# Reading the interface between a minibinder and a HEPN domain protein

The starting design is a 68-residue minibinder that rests two helices against its target, a HEPN domain-containing protein from Hyphomicrobiales.

Target sequence: MTEGKYPGELASPEQIYELAEEYRRAATELLKLGRSGKPLTRAPFRLCAIHAIELYLTALLLRRGHNPNQLRKMQHDLSARTEHTLAAGLLLRAKTAKHLQSLSQNREYLVTRYGPEMAATASHITRLTATLEEVAVKVTVLIGLPPKAPAGPVAGGAAQGRDSAASLSAATANSTT

Starting design: MDEIAEDLQAELTEEFGQPVTVRLVNRGEGRYSVYVEFGGKEFPVSAESSAEAFFAAEDALDDLEEEQ

Predicted starting complex, target first:
């Protein structure tokens, strides 16, 4: 019985992190296939890199106590994930945070997958490579720390909680070996 | 590979709106020396990855722009 759950709902932060590492490894190999001046040769790298970034941010949010239903509601909105990870303690360079927001605003993951005629609108490969590395390195450090307890509701009746999580759409990513 | 230098050069040139030239020298053991030329000045940037090279070059060029 499949129980009607969506993929990733029961994944641990470690499982999502390991999946992010696999996509980052794949992106590294795919980058070697790219050639300057030929933007379509970079599309497979962009696909894997953007997905790896989403998984790293997701793993961190799970580690920091966000539940899968909150993460599901974010869907593929990297701007929302970025805002929540910054609030959870991820310290990004300002231009990296801006880049993550532009990936969402410009729907670069759709352009990369379905819009070859719009390939010139994608962010520069150097910027995307650097963003992936910064996110990966900094999430790796933070995921190694003890899990942070979820921010509990504040007694006193103030409705200040922000439950803007989207569920994971990806399979497990944690290190098991 | 010259692809890394070409990508860095294209990105930095577009970002700063003026020609940026990038040259990589392989130092072995996976390390590179990166030399960036901007506004007639050349300066080295040490890096263990293309991302580190990009960030270091970006920071240095931001600093040079502020000096104007």
């Amino acid at each position: 019985m499949t129980e009607g759950k969506y993929p990733g709902e029961l994944a641990s932060p470690e499982q999502i992190y390991e999946l992010a590492e696999e996509y980052r490894r794949a992106a590294t190999e795919l980058l070697k296939l790219g050639r300057s001046g030929k933007p379509l040769t970079r599309a497979p790298f962009r696909l894997c890199a953007i997905h790896a970034i989403e998984l790293y941010l997701t793993a961190l949010l799970l580690r920091r106590g966000h539940n899968p239903n909150q993460l599901r509601k974010m869907q593929h909105d990297l701007s929302a994930r970025t805002e929540h990870t910054l609030a959870a303690g991820l310290l990004l360079r300002a231009k990296t945070a801006k880049h993550l927001q532009s990936l969402s605003q410009n729907r670069e993951y759709l352009v990369t997958r379905y819009g070859p005629e719009m390939a010139a609108t994608a962010s520069h490969i150097t910027r995307l490579t650097a963003t992936l590395e910064e996110v990966a390195v900094k999430v790796t450090v933070l995921i190694g720390l003890p899990p942070k307890a979820p921010a509990g509701p504040v007694a006193g009746g103030a409705a200040q909680g922000r439950d803007s999580a989207a569920s994971l759409s990806a399979a497990t990513a944690n290190s098991t070996t | 590979m010259d692809e890394i230098a070409e990508d860095l050069q294209a990105e930095l040139t577009e970002e700063f709106g003026q020609p940026v030239t990038v040259r990589l020298v392989n130092r072995g053991e996976g390390r590179y020396s990166v030399y960036v030329e901007f506004g007639g000045k050349e300066f080295p940037v040490s890096a263990e990855s293309s991302a580190e090279a990009f960030f270091a070059a970006e920071d240095a060029l931001d600093d040079l722009e502020e000096e104007q």

Every structure and binding effect described here comes from computation, not from measurement.

On the binder's first helix, E3 and D7 reach target S36 and R42, while L8, E11, E14 and E15 line the target stretch from H124 to R127. On the second helix, A51, F54 and F55 gather around target A130, and E58, D59 and D62 meet a basic patch formed by target R93, K95 and R127. Just before that helix, the loop residue S49 hydrogen bonds to target E133.

Each variant is built on the working design, meaning the best one so far. Residues belong to the binder unless marked as the target's.

## The two contact helices

The first variant combines D7L, L8F and A51L, and the predicted effect is strongly negative. It has no reliable placement on the target, so the starting design stays. Leucine cannot reproduce D7's hydrogen bond to target S36 or its salt bridge to target R42. That is one plausible cause, though extra bulk against target T126 and A130 could also matter.

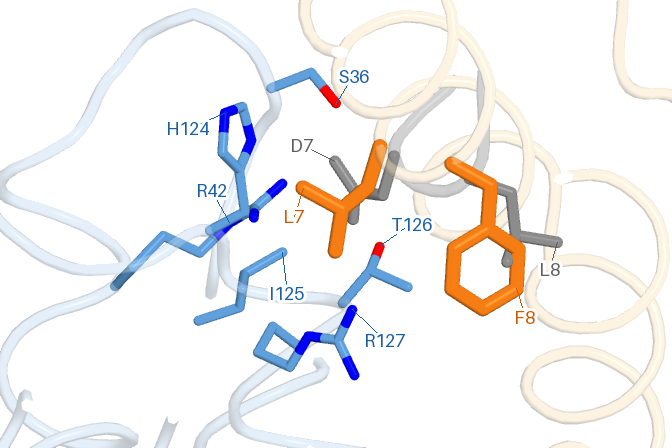
D7L and L8F laid onto the earlier pose, with old side chains gray, new ones orange and target residues, including S36, R42 and T126, blue. Throughout, dashed lines are the polar contacts of just the one model drawn; the text counts only contacts that most of the models share.

With E11D, the modelled interaction gets stronger. The glutamate lay against target H124 and T126 and formed a salt bridge with target R127. Aspartate keeps the packing and trades the bridge for hydrogen bonds to the backbone of target I125 and T126 and to the threonine's side chain, while D7 loses its backbone bond to that threonine. Being one carbon shorter seems to put the carboxylate just where these donors can hold it. E11D joins the working design.

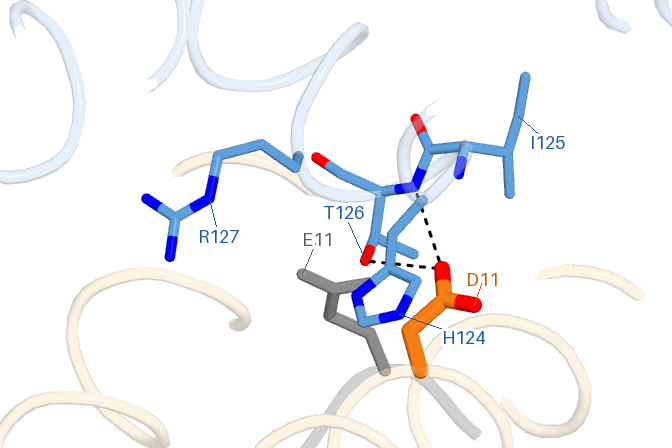
E11D beside target H124, I125, T126 and R127.

S50E, F54I and E58Y together leave the score essentially level, and are not kept. Y58 gives up salt bridges to target K95 and R127 for packing and hydrogen bonds around target T126 and R127. I54 touches target T126 and T129, and E50 finds no lasting partner. Elsewhere, I4 gains contact with target L31 while E3 loses its bridge to target R42. The gains and losses may simply cancel.

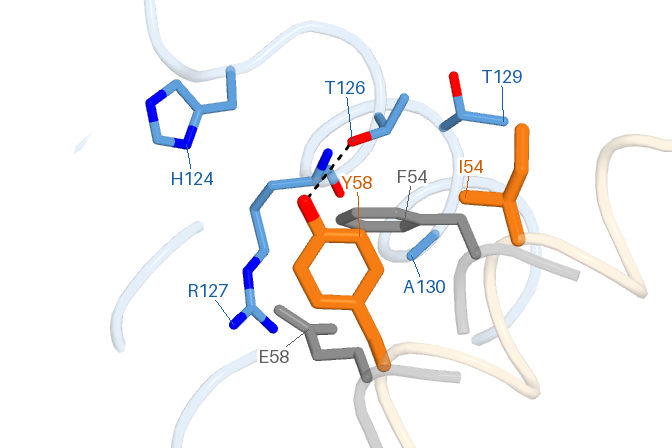
E58Y and F54I near target T126, R127, T129 and A130, with the old binder laid onto the new pose.

The variant carrying A51G, E52L and F55H is superior by the score. E52 had put a negative charge near target E133, and leucine now packs against that residue instead. H55 keeps the phenylalanine's neighbours and adds a hydrogen bond to target R93, which also gains a salt bridge from E58. G51 only grazes the surface, and F54 loses contact with target A130. Less repulsion and better polar pairing are reasonable explanations, but no single mutation can be credited. All three are carried forward.

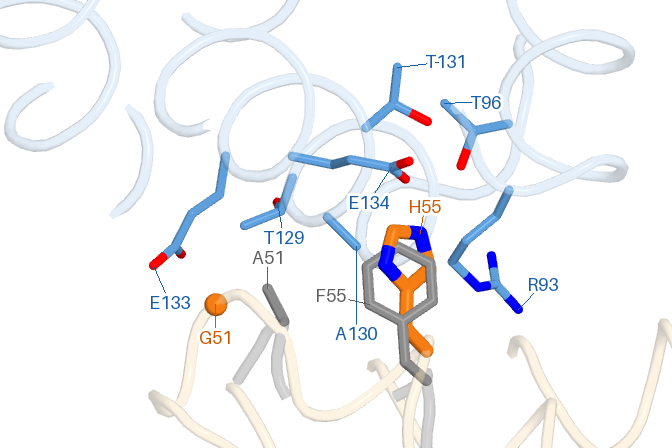
F55H and A51G among target residues including R93, A130, E133 and E134.

## The loop and the polar contacts around it

S49T makes the modelled interaction much weaker, and is dropped. Serine's hydrogen bond to target E133 gives way to simple packing. L52 loses its contact with the same residue, and H55 and E58 lose their polar links to target R93. Threonine adds only a methyl group, but a branch so close to the backbone may disturb how the adjoining helix sits.

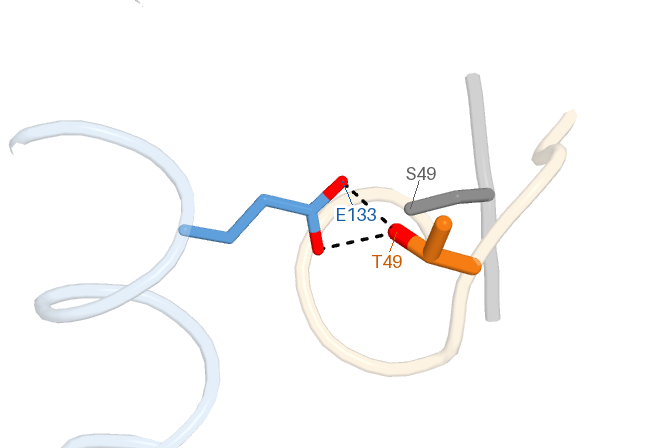
S49T next to target E133.

For D11S, G51A and D62H, the predicted effect is sharply negative, and none is retained. No dependable bound arrangement emerges, leaving only the old contacts to reason from. Serine probably cannot match D11's hydrogen bonds around target I125 and T126, histidine removes the charge that paired with target K95, and alanine restores a methyl group near target A130.

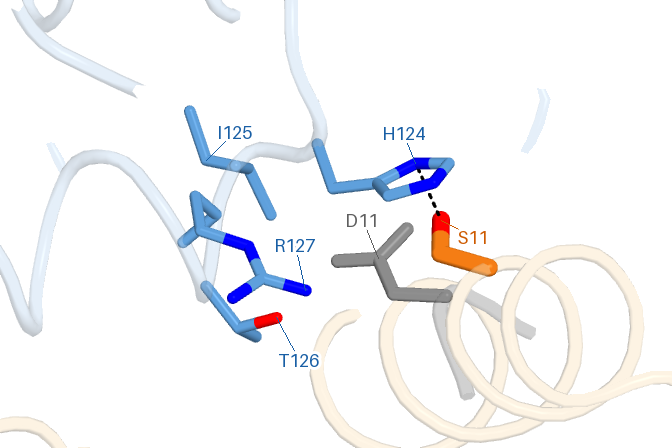
D11S with target H124 through R127.

D7W alone is far inferior by the score, so aspartate stays. D7 bonds to target S36 and R42 while lying against target I125, whereas the tryptophan variant cannot be placed with confidence. A large, uncharged ring appears poorly suited to a spot where a small acid satisfies both a hydroxyl and an arginine.

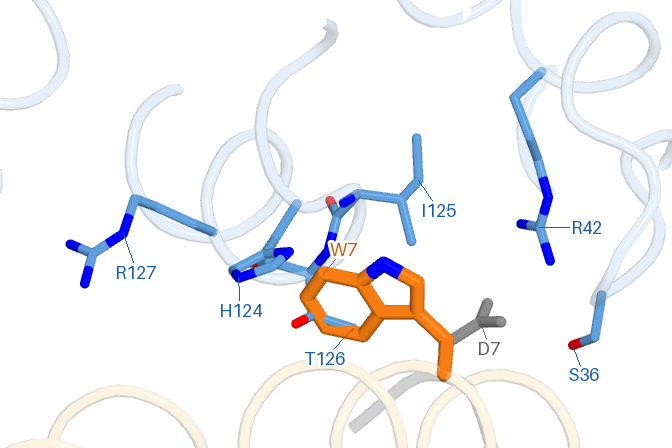
D7W laid onto the earlier pose near target S36, R42 and I125.

When D11E, L52I and E58W arrive together, the modelled interaction weakens greatly, and the working design is unchanged. The variant's position is uncertain. D11E reverses an earlier gain, isoleucine reshapes the side chain facing target E133, and tryptophan cannot replace E58's salt bridges to target R93, K95 and R127. Any of these could contribute.

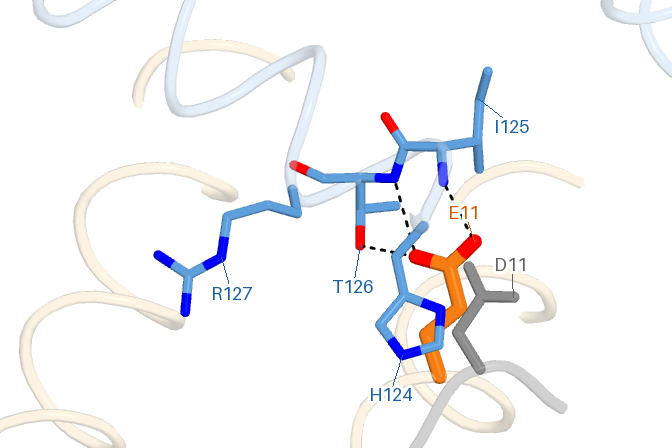
D11E alongside target H124, I125, T126 and R127.

The combination of D7T, H55D and D59W has a large negative predicted effect and is set aside. It too lacks a trustworthy pose. It removes the acids that paired with target R42 and R93, and puts a new acid where H55 touched target E134. Lost attraction and added repulsion are both plausible, but cannot be separated here.

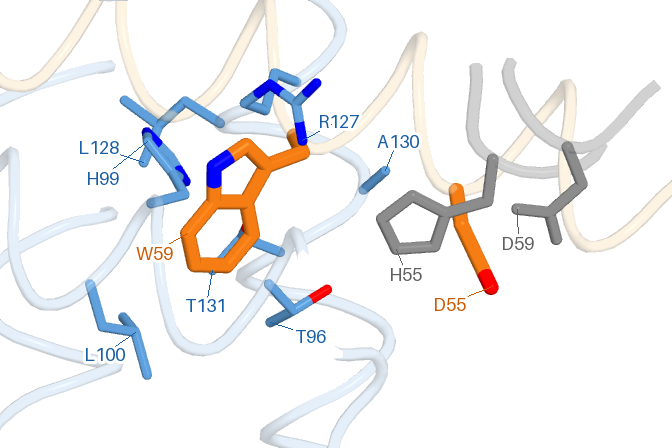
H55D and D59W laid onto the earlier pose, with target residues including T96, R127, A130 and T131.

## Facing target R127 and E133

E15Q has a positive predicted effect and enters the working design. Salt bridges to target K95 and R127 are replaced by a hydrogen bond to that arginine, a trade that does not obviously explain the gain. One possibility is that E58 and D62 already serve these basic residues, so a neutral amide keeps a contact while easing the crowding of negative charge.

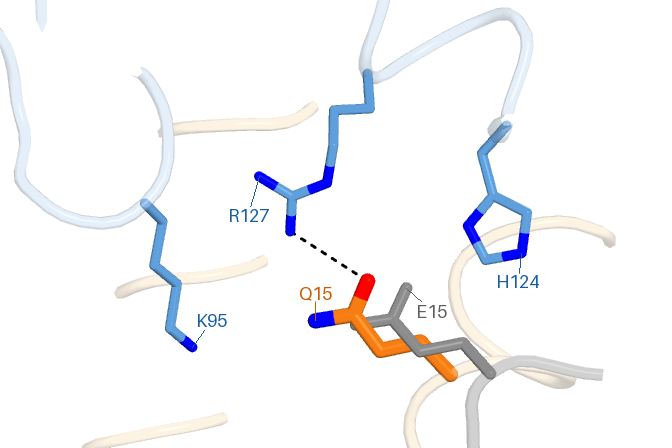
E15Q with target K95, H124 and R127.

Tried on this updated design, S49T is far inferior by the score, and serine remains. This time threonine keeps the hydrogen bond to target E133 as well as packing against it, so losing that bond cannot be the general explanation. Further away, D11 loses its bond to the backbone of target I125 and H55 its bond to target R93, although F54 regains target A130. This suggests a change in how the whole binder is seated.

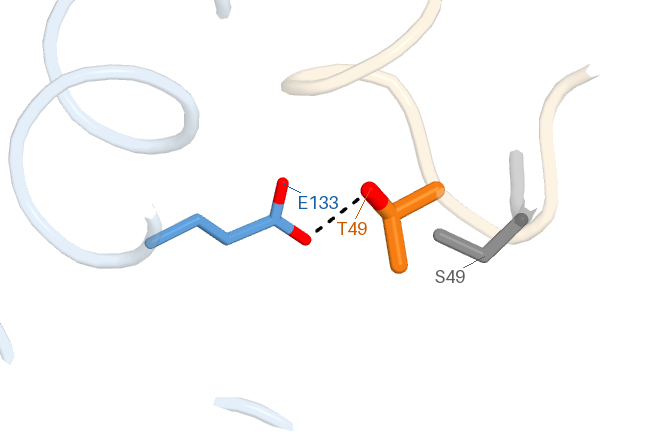
S49T and target E133, with the old binder laid onto the new pose.

Q15S leaves the modelled interaction far weaker and is not adopted. Glutamine hydrogen bonded to target R127, while the serine variant settles into no convincing pose. Removing the original charge is evidently not enough, and the position probably also needs the length to reach the arginine.

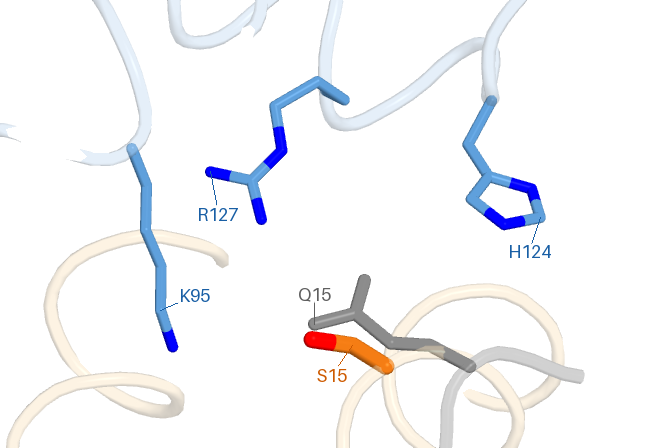
Q15S near target K95, H124 and R127.

## The periphery and the loop

With A10Q, P44F and S50E, the design is superior by the score, and all three are kept. They lie in the first helix, the third strand and the second helix, respectively. None holds a steady contact with the target before or after, so the contacts do not explain the improvement.

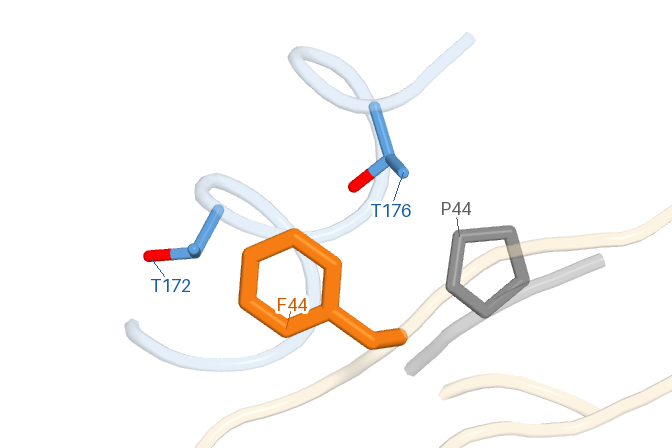
P44F shown with target T172 and T176.

The predicted effect of L12F, E48K and E67S is heavily negative, and they are discarded. The original residues, in the first helix, the loop and the end of the second helix, have no lasting target partners, yet the variant cannot be reliably positioned. An indirect effect on the binder's fold or charge is possible, but the cause is unclear.

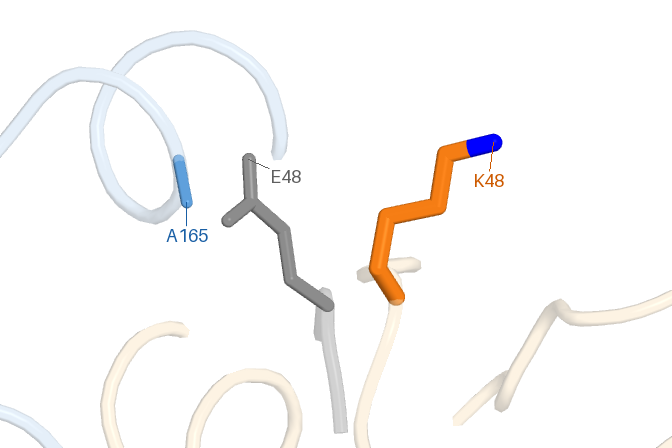
E48K laid onto the earlier pose, with target A165.

Combining Y35L, S49T and D63E makes the modelled interaction much weaker, so the working design stands. Positions 35 and 63 make no steady target contact in either form, and T49 packs against target E133 without serine's hydrogen bond. The binder shifts. F54 gains contact with target A130, but hydrogen bonds are lost from D11 to the target I125 backbone, from Q15 to target R127, and between the backbones of G51 and target A130. S49T is the natural suspect given its results alone, though the other mutations may contribute.

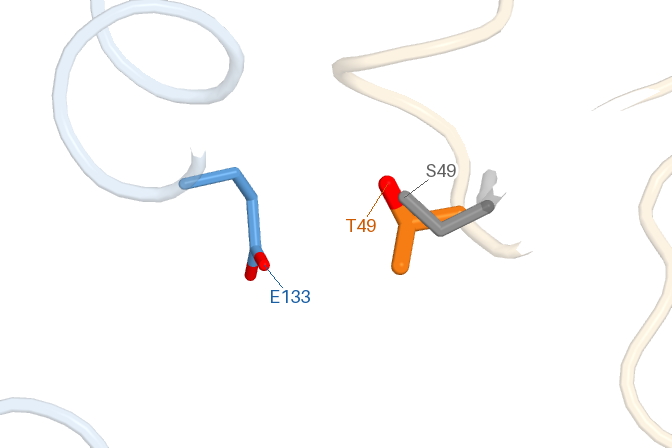
S49T beside target E133.

## What this target wants from a binder

The best design carries A10Q, E11D, E15Q, P44F, S50E, A51G, E52L and F55H. It is far superior to the start by the score, and its interface is predicted with confidence.

Final design: MDEIAEDLQQDLTEQFGQPVTVRLVNRGEGRYSVYVEFGGKEFFVSAESEGLAFHAAEDALDDLEEEQ

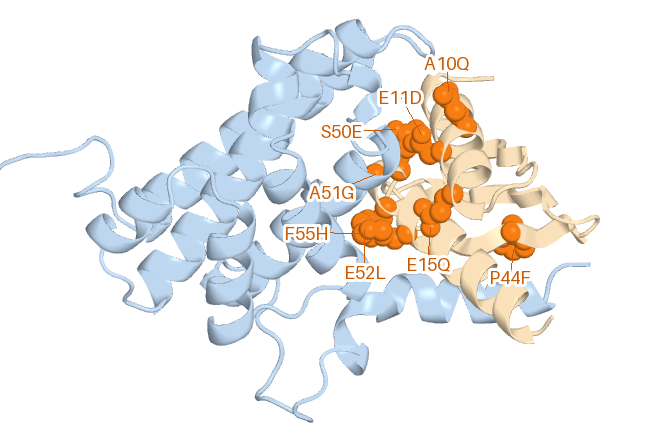
The whole final complex, with the target pale blue, the binder pale orange and side chains that differ from the start as orange spheres.

On the first helix, the predictions favor polar side chains of well-matched length. These are aspartate at 7 for target S36 and R42, aspartate at 11 for the backbone of target I125 and T126, and glutamine at 15 for target R127. E3 and E14 add polar contacts, while I4 and L8 supply packing.

Around the second helix, they favor serine at 49 and, as a set, glycine at 51 close to target A130, leucine at 52 against target E133 and histidine at 55 beside target R93. F54 covers target T126 and R127, and the acids at 58, 59 and 62 pair with the basic patch, though these were never mutated singly.

The clearest things to avoid are threonine at 49, tryptophan at 7 and serine at 15. Combinations that replace salt-bridging acids with large hydrophobic residues also bring no predicted gain, and usually a large loss. In these models, a single carbon more or less can matter as much as a change of charge.